Nanobody variants against the PC4 C-terminal domain protein

The target was a transcriptional coactivator p15 (PC4) C-terminal domain-containing protein, possibly just one domain of it: MKEEFSYEILEEVAVLSENARGWRKELNLISWNGRPPKFDLREWAPDHEKMGKGITLTNEEFAELSKTIKSM

The starting binder was a nanobody (VHH): QLQLVESGGGLVQAGGSMRLSCAASGTFIILSMGWHRQAPGKQRELVARINVQFTKYDDSVKGRFTISRDNTKNTVYLQMNSLKVEDTAVYYCAALALDGGRSYDGYEYWGQGTQVTVSS

Co-folded model of the target and the binder:
Amino acid sequence: MKEEFSYEILEEVAVLSENARGWRKELNLISWNGRPPKFDLREWAPDHEKMGKGITLTNEEFAELSKTIKSM
Amino acid sequence: QLQLVESGGGLVQAGGSMRLSCAASGTFIILSMGWHRQAPGKQRELVARINVQFTKYDDSVKGRFTISRDNTKNTVYLQMNSLKVEDTAVYYCAALALDGGRSYDGYEYWGQGTQVTVSS
């Protein structure tokens, strides 16, 4: 199977911050390489032109995070 | 399995108002909810969508329709004012959500649809 790297932002969930150059730290639901979507916390250039640093969470990890936040 | 329960459709005169409701049931992380509509002979189109930070409307309904969410419930409302005959369609509730079960497999869910008919 030959695949090039791909991603699709299925839902823009939240913008957490934006810096002076227009880069945003965002929470998104992303399908990586056509696979079932995962949550992604990542810096993005304006209009999502470039990916910055980030971390992907499985749906199970996100559910645990949500539970923790709700009980704070 | 997320279930979406729609209510509020029916017959209304042009210029009138109608409110649609859609409640989500089950254990879920709900990312967004909203409505699409499909008029006879047309493709289904987005009407309005809401998540925790963003609201989006189709240009044809801006200023007339208002989507809102009850923060204490998993329920979304579509207030439709100044209705036109062109708004006649089947309105479908849609949600982007993750099942709170261990699988977390599905993410896009649809209601059965409710008919809205605007008479002149």
């Amino acid at each position: 199977m030959k695949e090039e790297f791909s991603y699709e932002i299925l839902e823009e969930v939240a913008v957490l911050s934006e810096n002076a150059r227009g880069w945003r730290k965002e929470l998104n639901l992303i399908s990586w390489n056509g696979r079932p979507p995962k949550f992604d916390l990542r810096e993005w250039a304006p209009d999502h032109e470039k990916m910055g640093k980030g971390i992907t969470l499985t749906n199970e990890e996100f559910a645990e995070l949500s539970k923790t936040i709700k009980s704070m | 399995q997320l279930q979406l329960v729609e209510s509020g459709g029916g017959l209304v005169q042009a210029g009138g108002s109608m409110r649609l409701s859609c409640a989500a049931s089950g254990t879920f992380i709900i990312l967004s909810m909203g409505w699409h509509r499909q008029a006879p002979g047309k493709q289904r189109e987005l009407v309005a969508r809401i998540n925790v930070q963003f609201t989006k409307y189709d240009d044809s309904v801006k200023g007339r329709f208002t989507i809102s969410r009850d923060n204490t419930k998993n329920t979304v409302y579509l207030q439709m004012n100044s209705l036109k005959v062109e708004d006649t369609a089947v309105y479908y509730c849609a949600a982007l959500a993750l099942d709170g079960g261990r699988s977390y497999d599905g993410y896009e869910y649809w209601g059965q649809g409710t008919q809205v008919t605007v008479s002149s």

Numbering runs sequentially along each chain, without an antibody scheme. The target site combined strand residues (Glu11 to Val15, Leu29 and Phe39) with a helix bearing Asn59, Glu60, Phe62 and Ala63. The binder's CDR2 loop lay along the first of these stretches, while CDR1 and CDR3 reached both strands and helix. All structures and binding effects described here were computed, and none was measured.

Candidate 1. The binder received lysine in place of Arg102, which had no stable contact, and phenylalanine in place of Tyr107, which rested against target Pro37. Predicted affinity was about the same, and neither mutation was kept. Lys102 stayed free, while Phe107 met target Pro37 and Asn59, suggesting that the tyrosine hydroxyl added little in this setting.

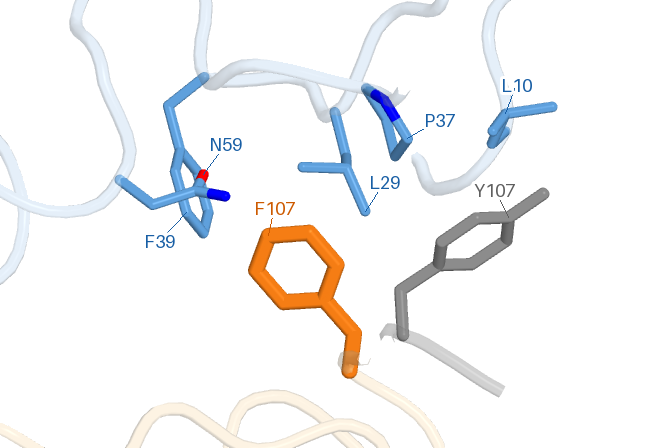
Phenylalanine in place of Tyr107 near target Pro37 and Asn59, with the old side chain gray, the new one orange and target residues blue. Only one of the repeated predictions is pictured each time, with dashes for its possible hydrogen bonds; the text counts only contacts that most of the models share.

Candidate 2. Isoleucine went in place of Leu31, valine in place of Asn51 and threonine in place of Leu98. Both leucines had touched target Phe39, and Asn51 had hydrogen-bonded to target Glu11 and the Glu12 backbone. The candidate was a poorer predicted binder and could not be placed reliably. Valine's side chain cannot form those bonds, a plausible cause, although the other mutations may have contributed.

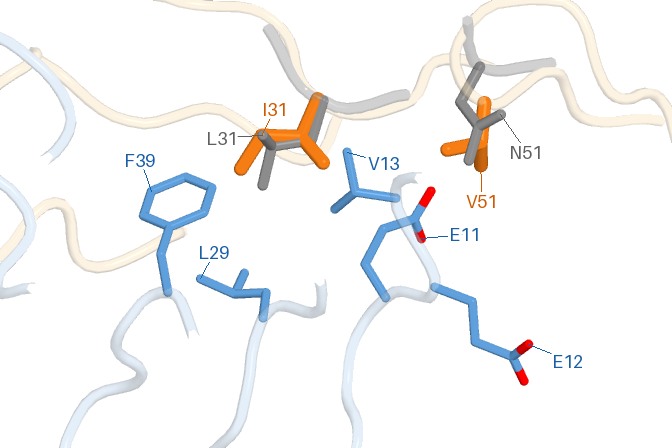
Isoleucine in place of Leu31 and valine in place of Asn51, overlaid on the earlier pose near target Glu11, Glu12 and Phe39.

Candidate 3. This variant had phenylalanine in place of Leu31, a neighbor of target Phe39, and asparagine in place of Arg49, which formed a salt bridge with target Glu11. It ranked about level with the start, which remained the running best. Phe31 reached target Phe62 as well as Phe39, and Asn49 hydrogen-bonded to target Glu11. Extra packing may have offset the lost charge pair, or neither mattered much.

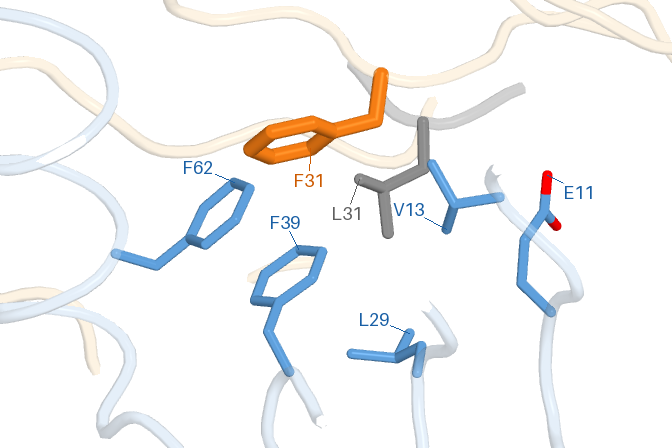
Phenylalanine in place of Leu31, with target Leu29, Phe39 and Phe62.

Candidate 4. Valine was put in place of binder Ile29, which lay against target Ala63, and asparagine in place of the unengaged Arg102. Computed binding hardly moved, so the start was retained. Val29 had no lasting contact, Asn102 grazed target Glu60, and binder Tyr104 lost its backbone hydrogen bond to target Asn59 and its packing against Glu60. These helix contacts seemed to count for little.

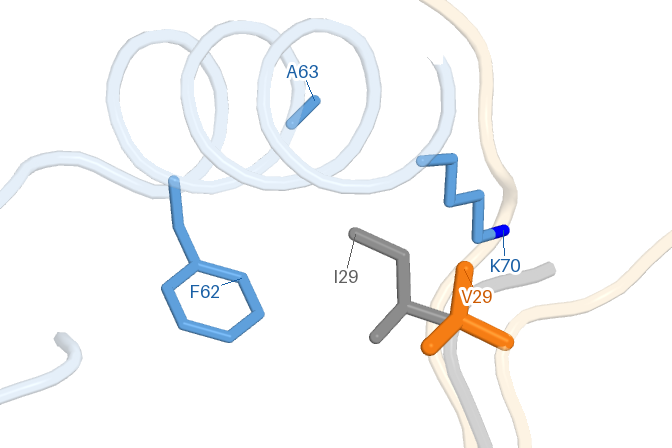
Valine in place of Ile29, with target Phe62, Ala63 and Lys70.

Candidate 5. The mutations were tyrosine in place of Ser103, which had no regular partner, and arginine in place of Tyr104, which contacted target Asn59, Glu60 and Ala63. The candidate scored alongside the running best and was not adopted. Tyr103 brushed target Asn59 and Glu60, while Arg104 made no stable contact. The ring at 104 was apparently dispensable here, unless its new neighbor compensated.

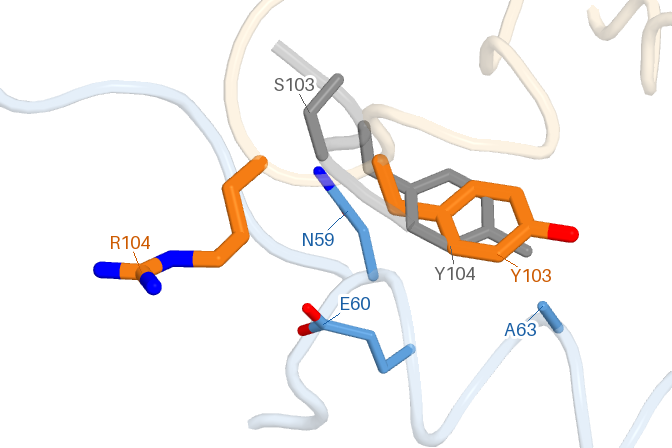
Tyrosine in place of Ser103 and arginine in place of Tyr104, with target Asn59, Glu60 and Ala63.

Candidate 6. Histidine in place of Ser32 came with methionine in place of Asn51. Both old residues had hydrogen-bonded to target Glu11, and Asn51 also to the target's Glu12 backbone. Computed binding went down, and no dependable binding geometry emerged. Bulkier side chains probably fitted poorly where two small polar ones had been.

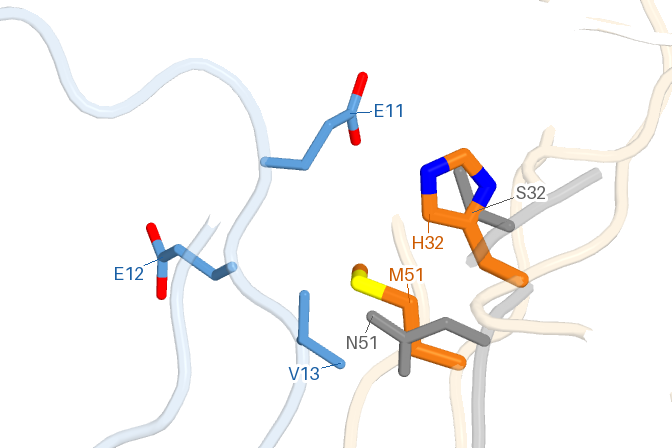
Histidine in place of Ser32 and methionine in place of Asn51, with target Glu11, Glu12 and Val13.

Candidate 7. CDR3 took glycine in place of Arg102, valine in place of Ser103 and phenylalanine in place of Tyr107. Only Tyr107 had held a steady contact, with target Pro37. Predicted affinity was essentially unchanged, and the running best stood. Gly102 and Val103 skimmed target Asn59 while Phe107 came away from the target, suggesting a tolerant stretch of loop.

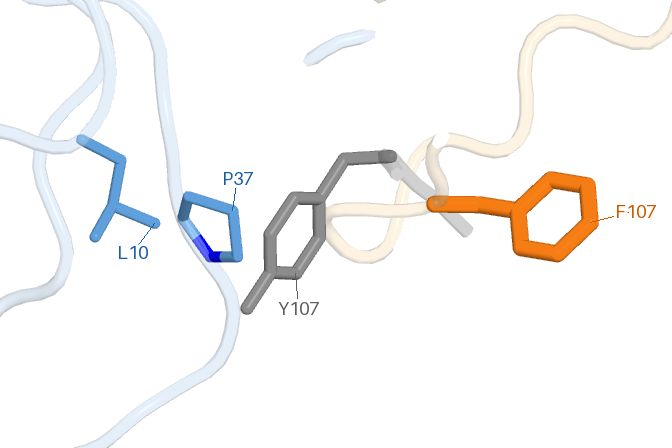
Phenylalanine in place of Tyr107, with target Leu10 and Pro37.

Candidate 8. Leucine was introduced in place of Gly100 and asparagine in place of Ser103, neither old residue having a stable contact. This was a better predicted binder and became the running best. Leu100 lightly touched target Ala63 and Asn103 stayed free, but binder Tyr107 gained hydrogen bonds to target Asn59 and the Pro37 backbone. Replacing a flexible glycine may have settled the loop, although the two mutations were not tested apart.

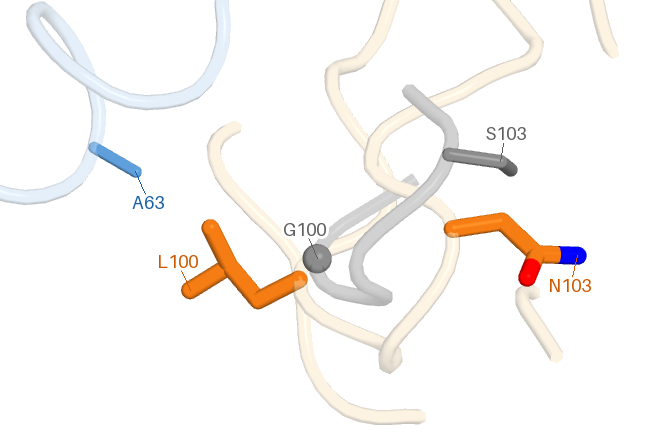
Leucine in place of Gly100 and asparagine in place of Ser103, with target Ala63.

Candidate 9. The binder carried phenylalanine in place of Ile29, now against target Phe62, and lysine in place of Leu98, which met target Phe39 and Asn59. It ranked lower than the running best. Phe29 contacted target Phe39 and Phe62, while Lys98 lay on target Leu29 and Phe39 and bonded to the Pro37 backbone. Binder Tyr107 lost both its hydrogen bonds. That loss, or a charge on a hydrophobic patch, may have outweighed the new contacts.

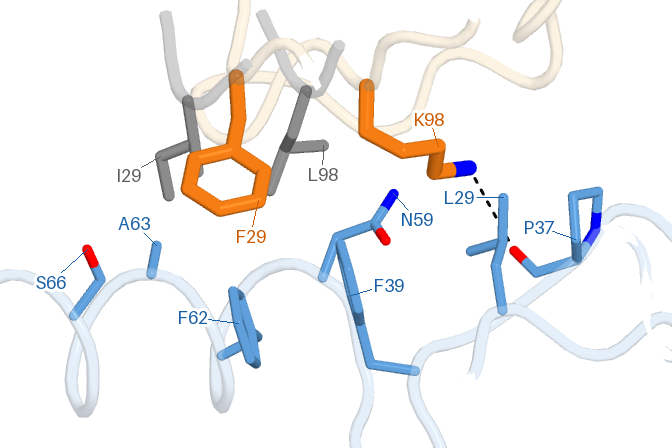
Phenylalanine in place of Ile29 and lysine in place of Leu98, with target Leu29, Pro37, Phe39 and Phe62.

Candidate 10. Leucine stood in place of Asn51, the partner of target Glu11 and Glu12, and alanine in place of Tyr107, which contacted target Leu29, Pro37, Phe39 and Asn59. Predicted affinity was far lower, with no trustworthy model of the complex. Removing hydrogen-bonding groups from two loops, along with a large ring, probably weakened two parts of the interface at once.

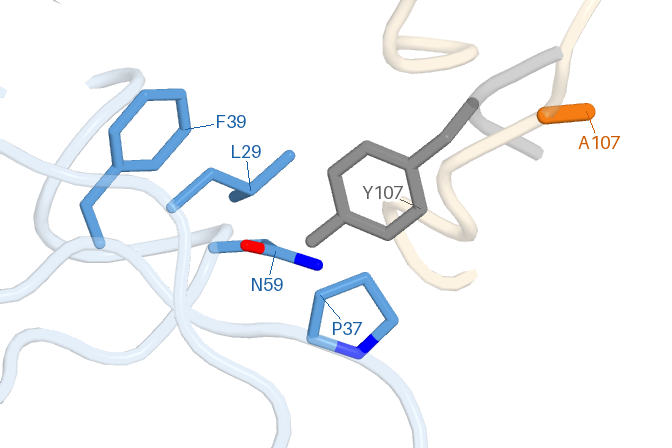
Alanine in place of Tyr107, with target Leu29, Pro37, Phe39 and Asn59.

Candidate 11. Glycine in place of the unengaged Asn103 accompanied proline in place of Tyr107, which hydrogen-bonded to target Pro37 and Asn59. The candidate scored below the running best. Gly103 stayed free, and Pro107 touched target Leu29, Phe39 and Asn59 without those bonds. Binder Asn51 also lost its bond to target Glu11, so a change in loop shape may have shifted the wider interface.

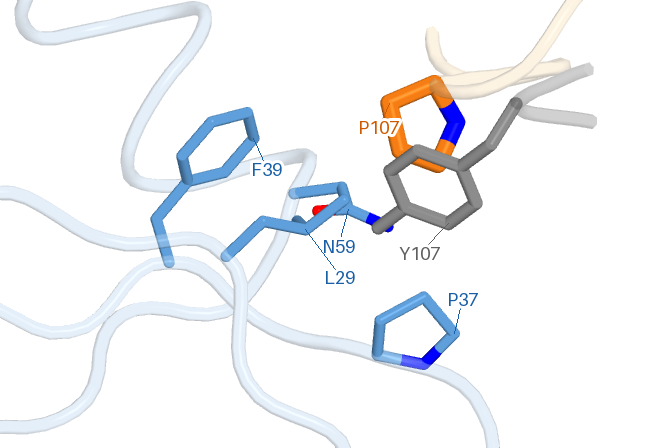
Proline in place of Tyr107, with target Leu29, Pro37, Phe39 and Asn59.

Candidate 12. Histidine went in place of Arg49, phenylalanine in place of Val52 and valine in place of Gly106. Arg49 had paired with target Glu11, Val52 had grazed target Val13, and Gly106 had lacked a partner. Computed binding went up, making this the running best. His49 hydrogen-bonded to target Glu11, Phe52 had no stable contact, and Val106 covered target Leu29 and Phe39 as binder Tyr107 withdrew from target Leu29 and Pro37. Valine's hydrophobic packing was a plausible source of the gain, but was not isolated.

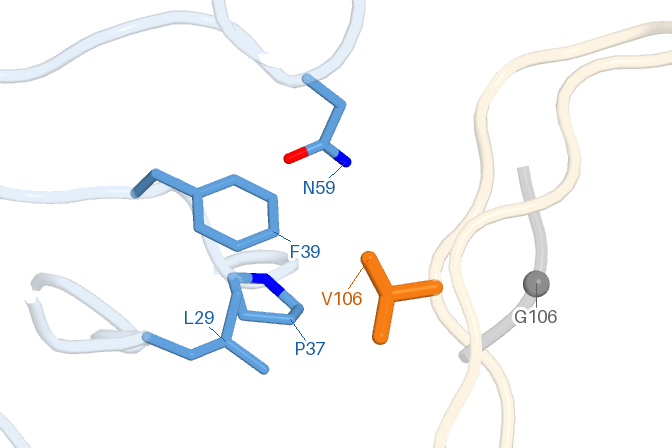
Valine in place of Gly106, with target Leu29, Pro37, Phe39 and Asn59.

Candidate 13. CDR1 received histidine in place of Ile29 and phenylalanine in place of Leu31, which had rested on target Phe62 and Phe39 respectively. The variant ranked far lower, and its placement was uncertain. Since Phe31 had been tolerated in candidate 3, polar histidine beside a hydrophobic surface was the likelier cause, though the ring might have fitted less well in this later design.

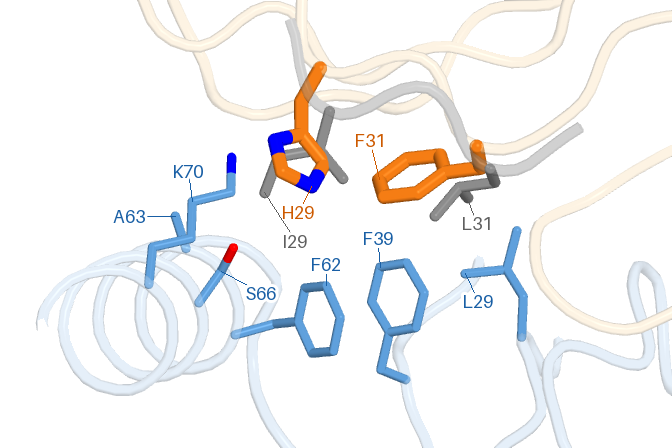
Histidine in place of Ile29 and phenylalanine in place of Leu31, with target Phe39, Phe62 and Ala63.

Candidate 14. Histidine was tried in place of Leu100, which brushed target Ala63, with tryptophan in place of Tyr104, which lay across target Asn59, Glu60 and Ala63. The result was a much poorer predicted binder. Trp104 preserved the tyrosine's contacts, but His100 found no steady partner. Binder Ile29 moved from target Phe62 to Ala63, and binder Ser32 lost its bond to target Glu11. These modest shifts did not fully explain so large a drop.

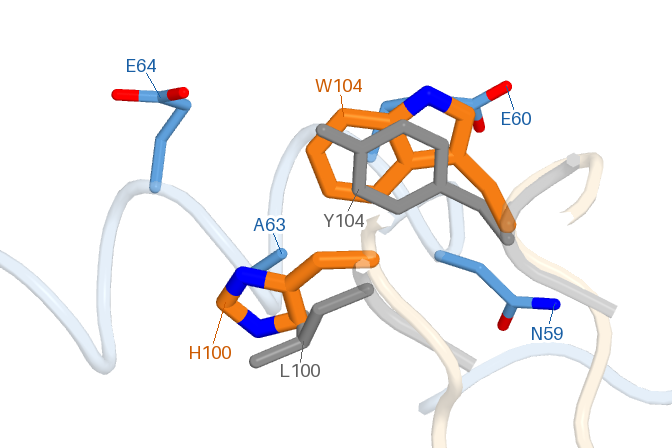
Histidine in place of Leu100 and tryptophan in place of Tyr104, with target Asn59, Glu60, Ala63 and Glu64.

Candidate 15. Valine in place of Phe52 and serine in place of Asn103 restored two starting residues at positions lacking stable contacts. Predicted affinity was higher, and both were carried forward. Val52 just reached target Val13 and Ser103 remained free, so the contacts offered little explanation.

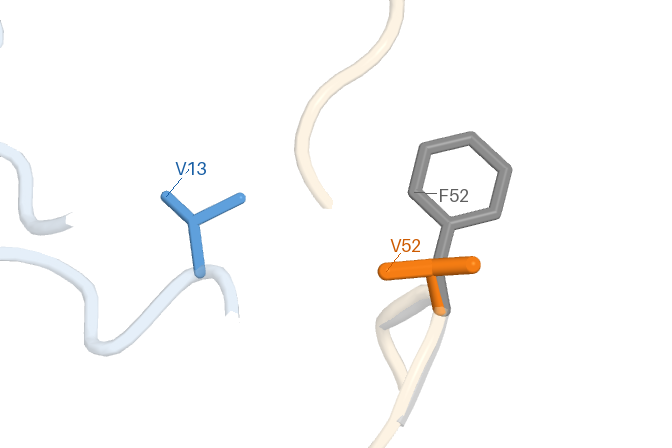
Valine in place of Phe52, with target Val13.

Candidate 16. The mutations were asparagine in place of His49, tryptophan in place of Gln53 and lysine in place of Tyr104. His49 had bonded to target Glu11, Gln53 to the target's Val15 backbone, and Tyr104 had lain on the target helix. Computed binding went down sharply. Asn49 only grazed target Glu11, Trp53 kept the packing against target Ala14 and Val15 without the hydrogen bond, and Lys104 lacked the contact with target Glu60. Because Asn49 and a positive residue at 104 had been tolerated earlier, losing Gln53 was the leading suspect, though the effects may have added together.

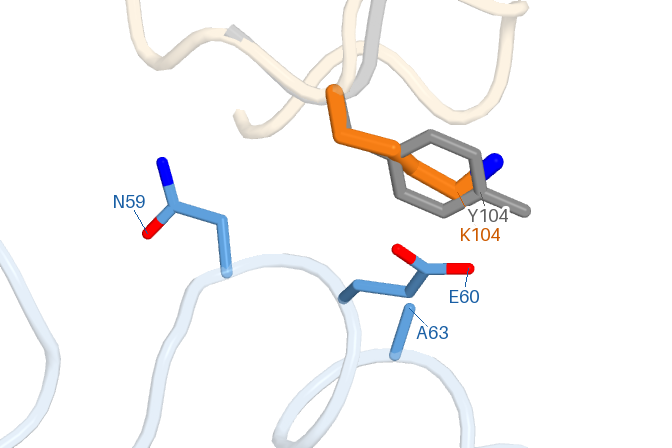
Lysine in place of Tyr104, with target Asn59, Glu60 and Ala63.

The overall best was candidate 15, with histidine in place of Arg49, leucine in place of Gly100 and valine in place of Gly106. It ranked far higher than the start, and its interface was predicted with moderate confidence.

Its sequence was: QLQLVESGGGLVQAGGSMRLSCAASGTFIILSMGWHRQAPGKQRELVAHINVQFTKYDDSVKGRFTISRDNTKNTVYLQMNSLKVEDTAVYYCAALALDLGRSYDVYEYWGQGTQVTVSS

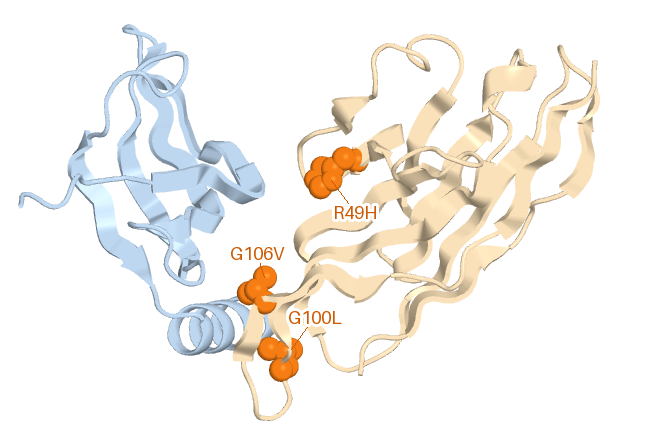
The whole final complex, with the target pale blue, the binder pale orange and side chains that differ from the start as orange spheres.

Along the target strand from Glu11 to Val15, the predictions favored polar partners. Binder Ser32, His49 and Asn51 hydrogen-bonded to target Glu11, while binder Asn51 and Gln53 engaged the target backbone and Phe54 and Leu96 packed alongside. A salt bridge from position 49 did not appear necessary.

Over target Leu29, Phe39 and Phe62, the predictions favored aliphatic side chains, supplied by binder Ile29, Leu31, Leu98 and Val106. The best design also had Leu100 and Tyr104 by the target helix and retained Tyr107, whereas binder positions 102 and 103 accepted varied residues.

Since mutations always came in groups, the warnings are inferences. The predictions argued against nonpolar replacements for binder Asn51 or Gln53, bulk at 32, polar or charged residues at 29 or 98, alanine or proline at 107, and histidine at 100 together with tryptophan at 104.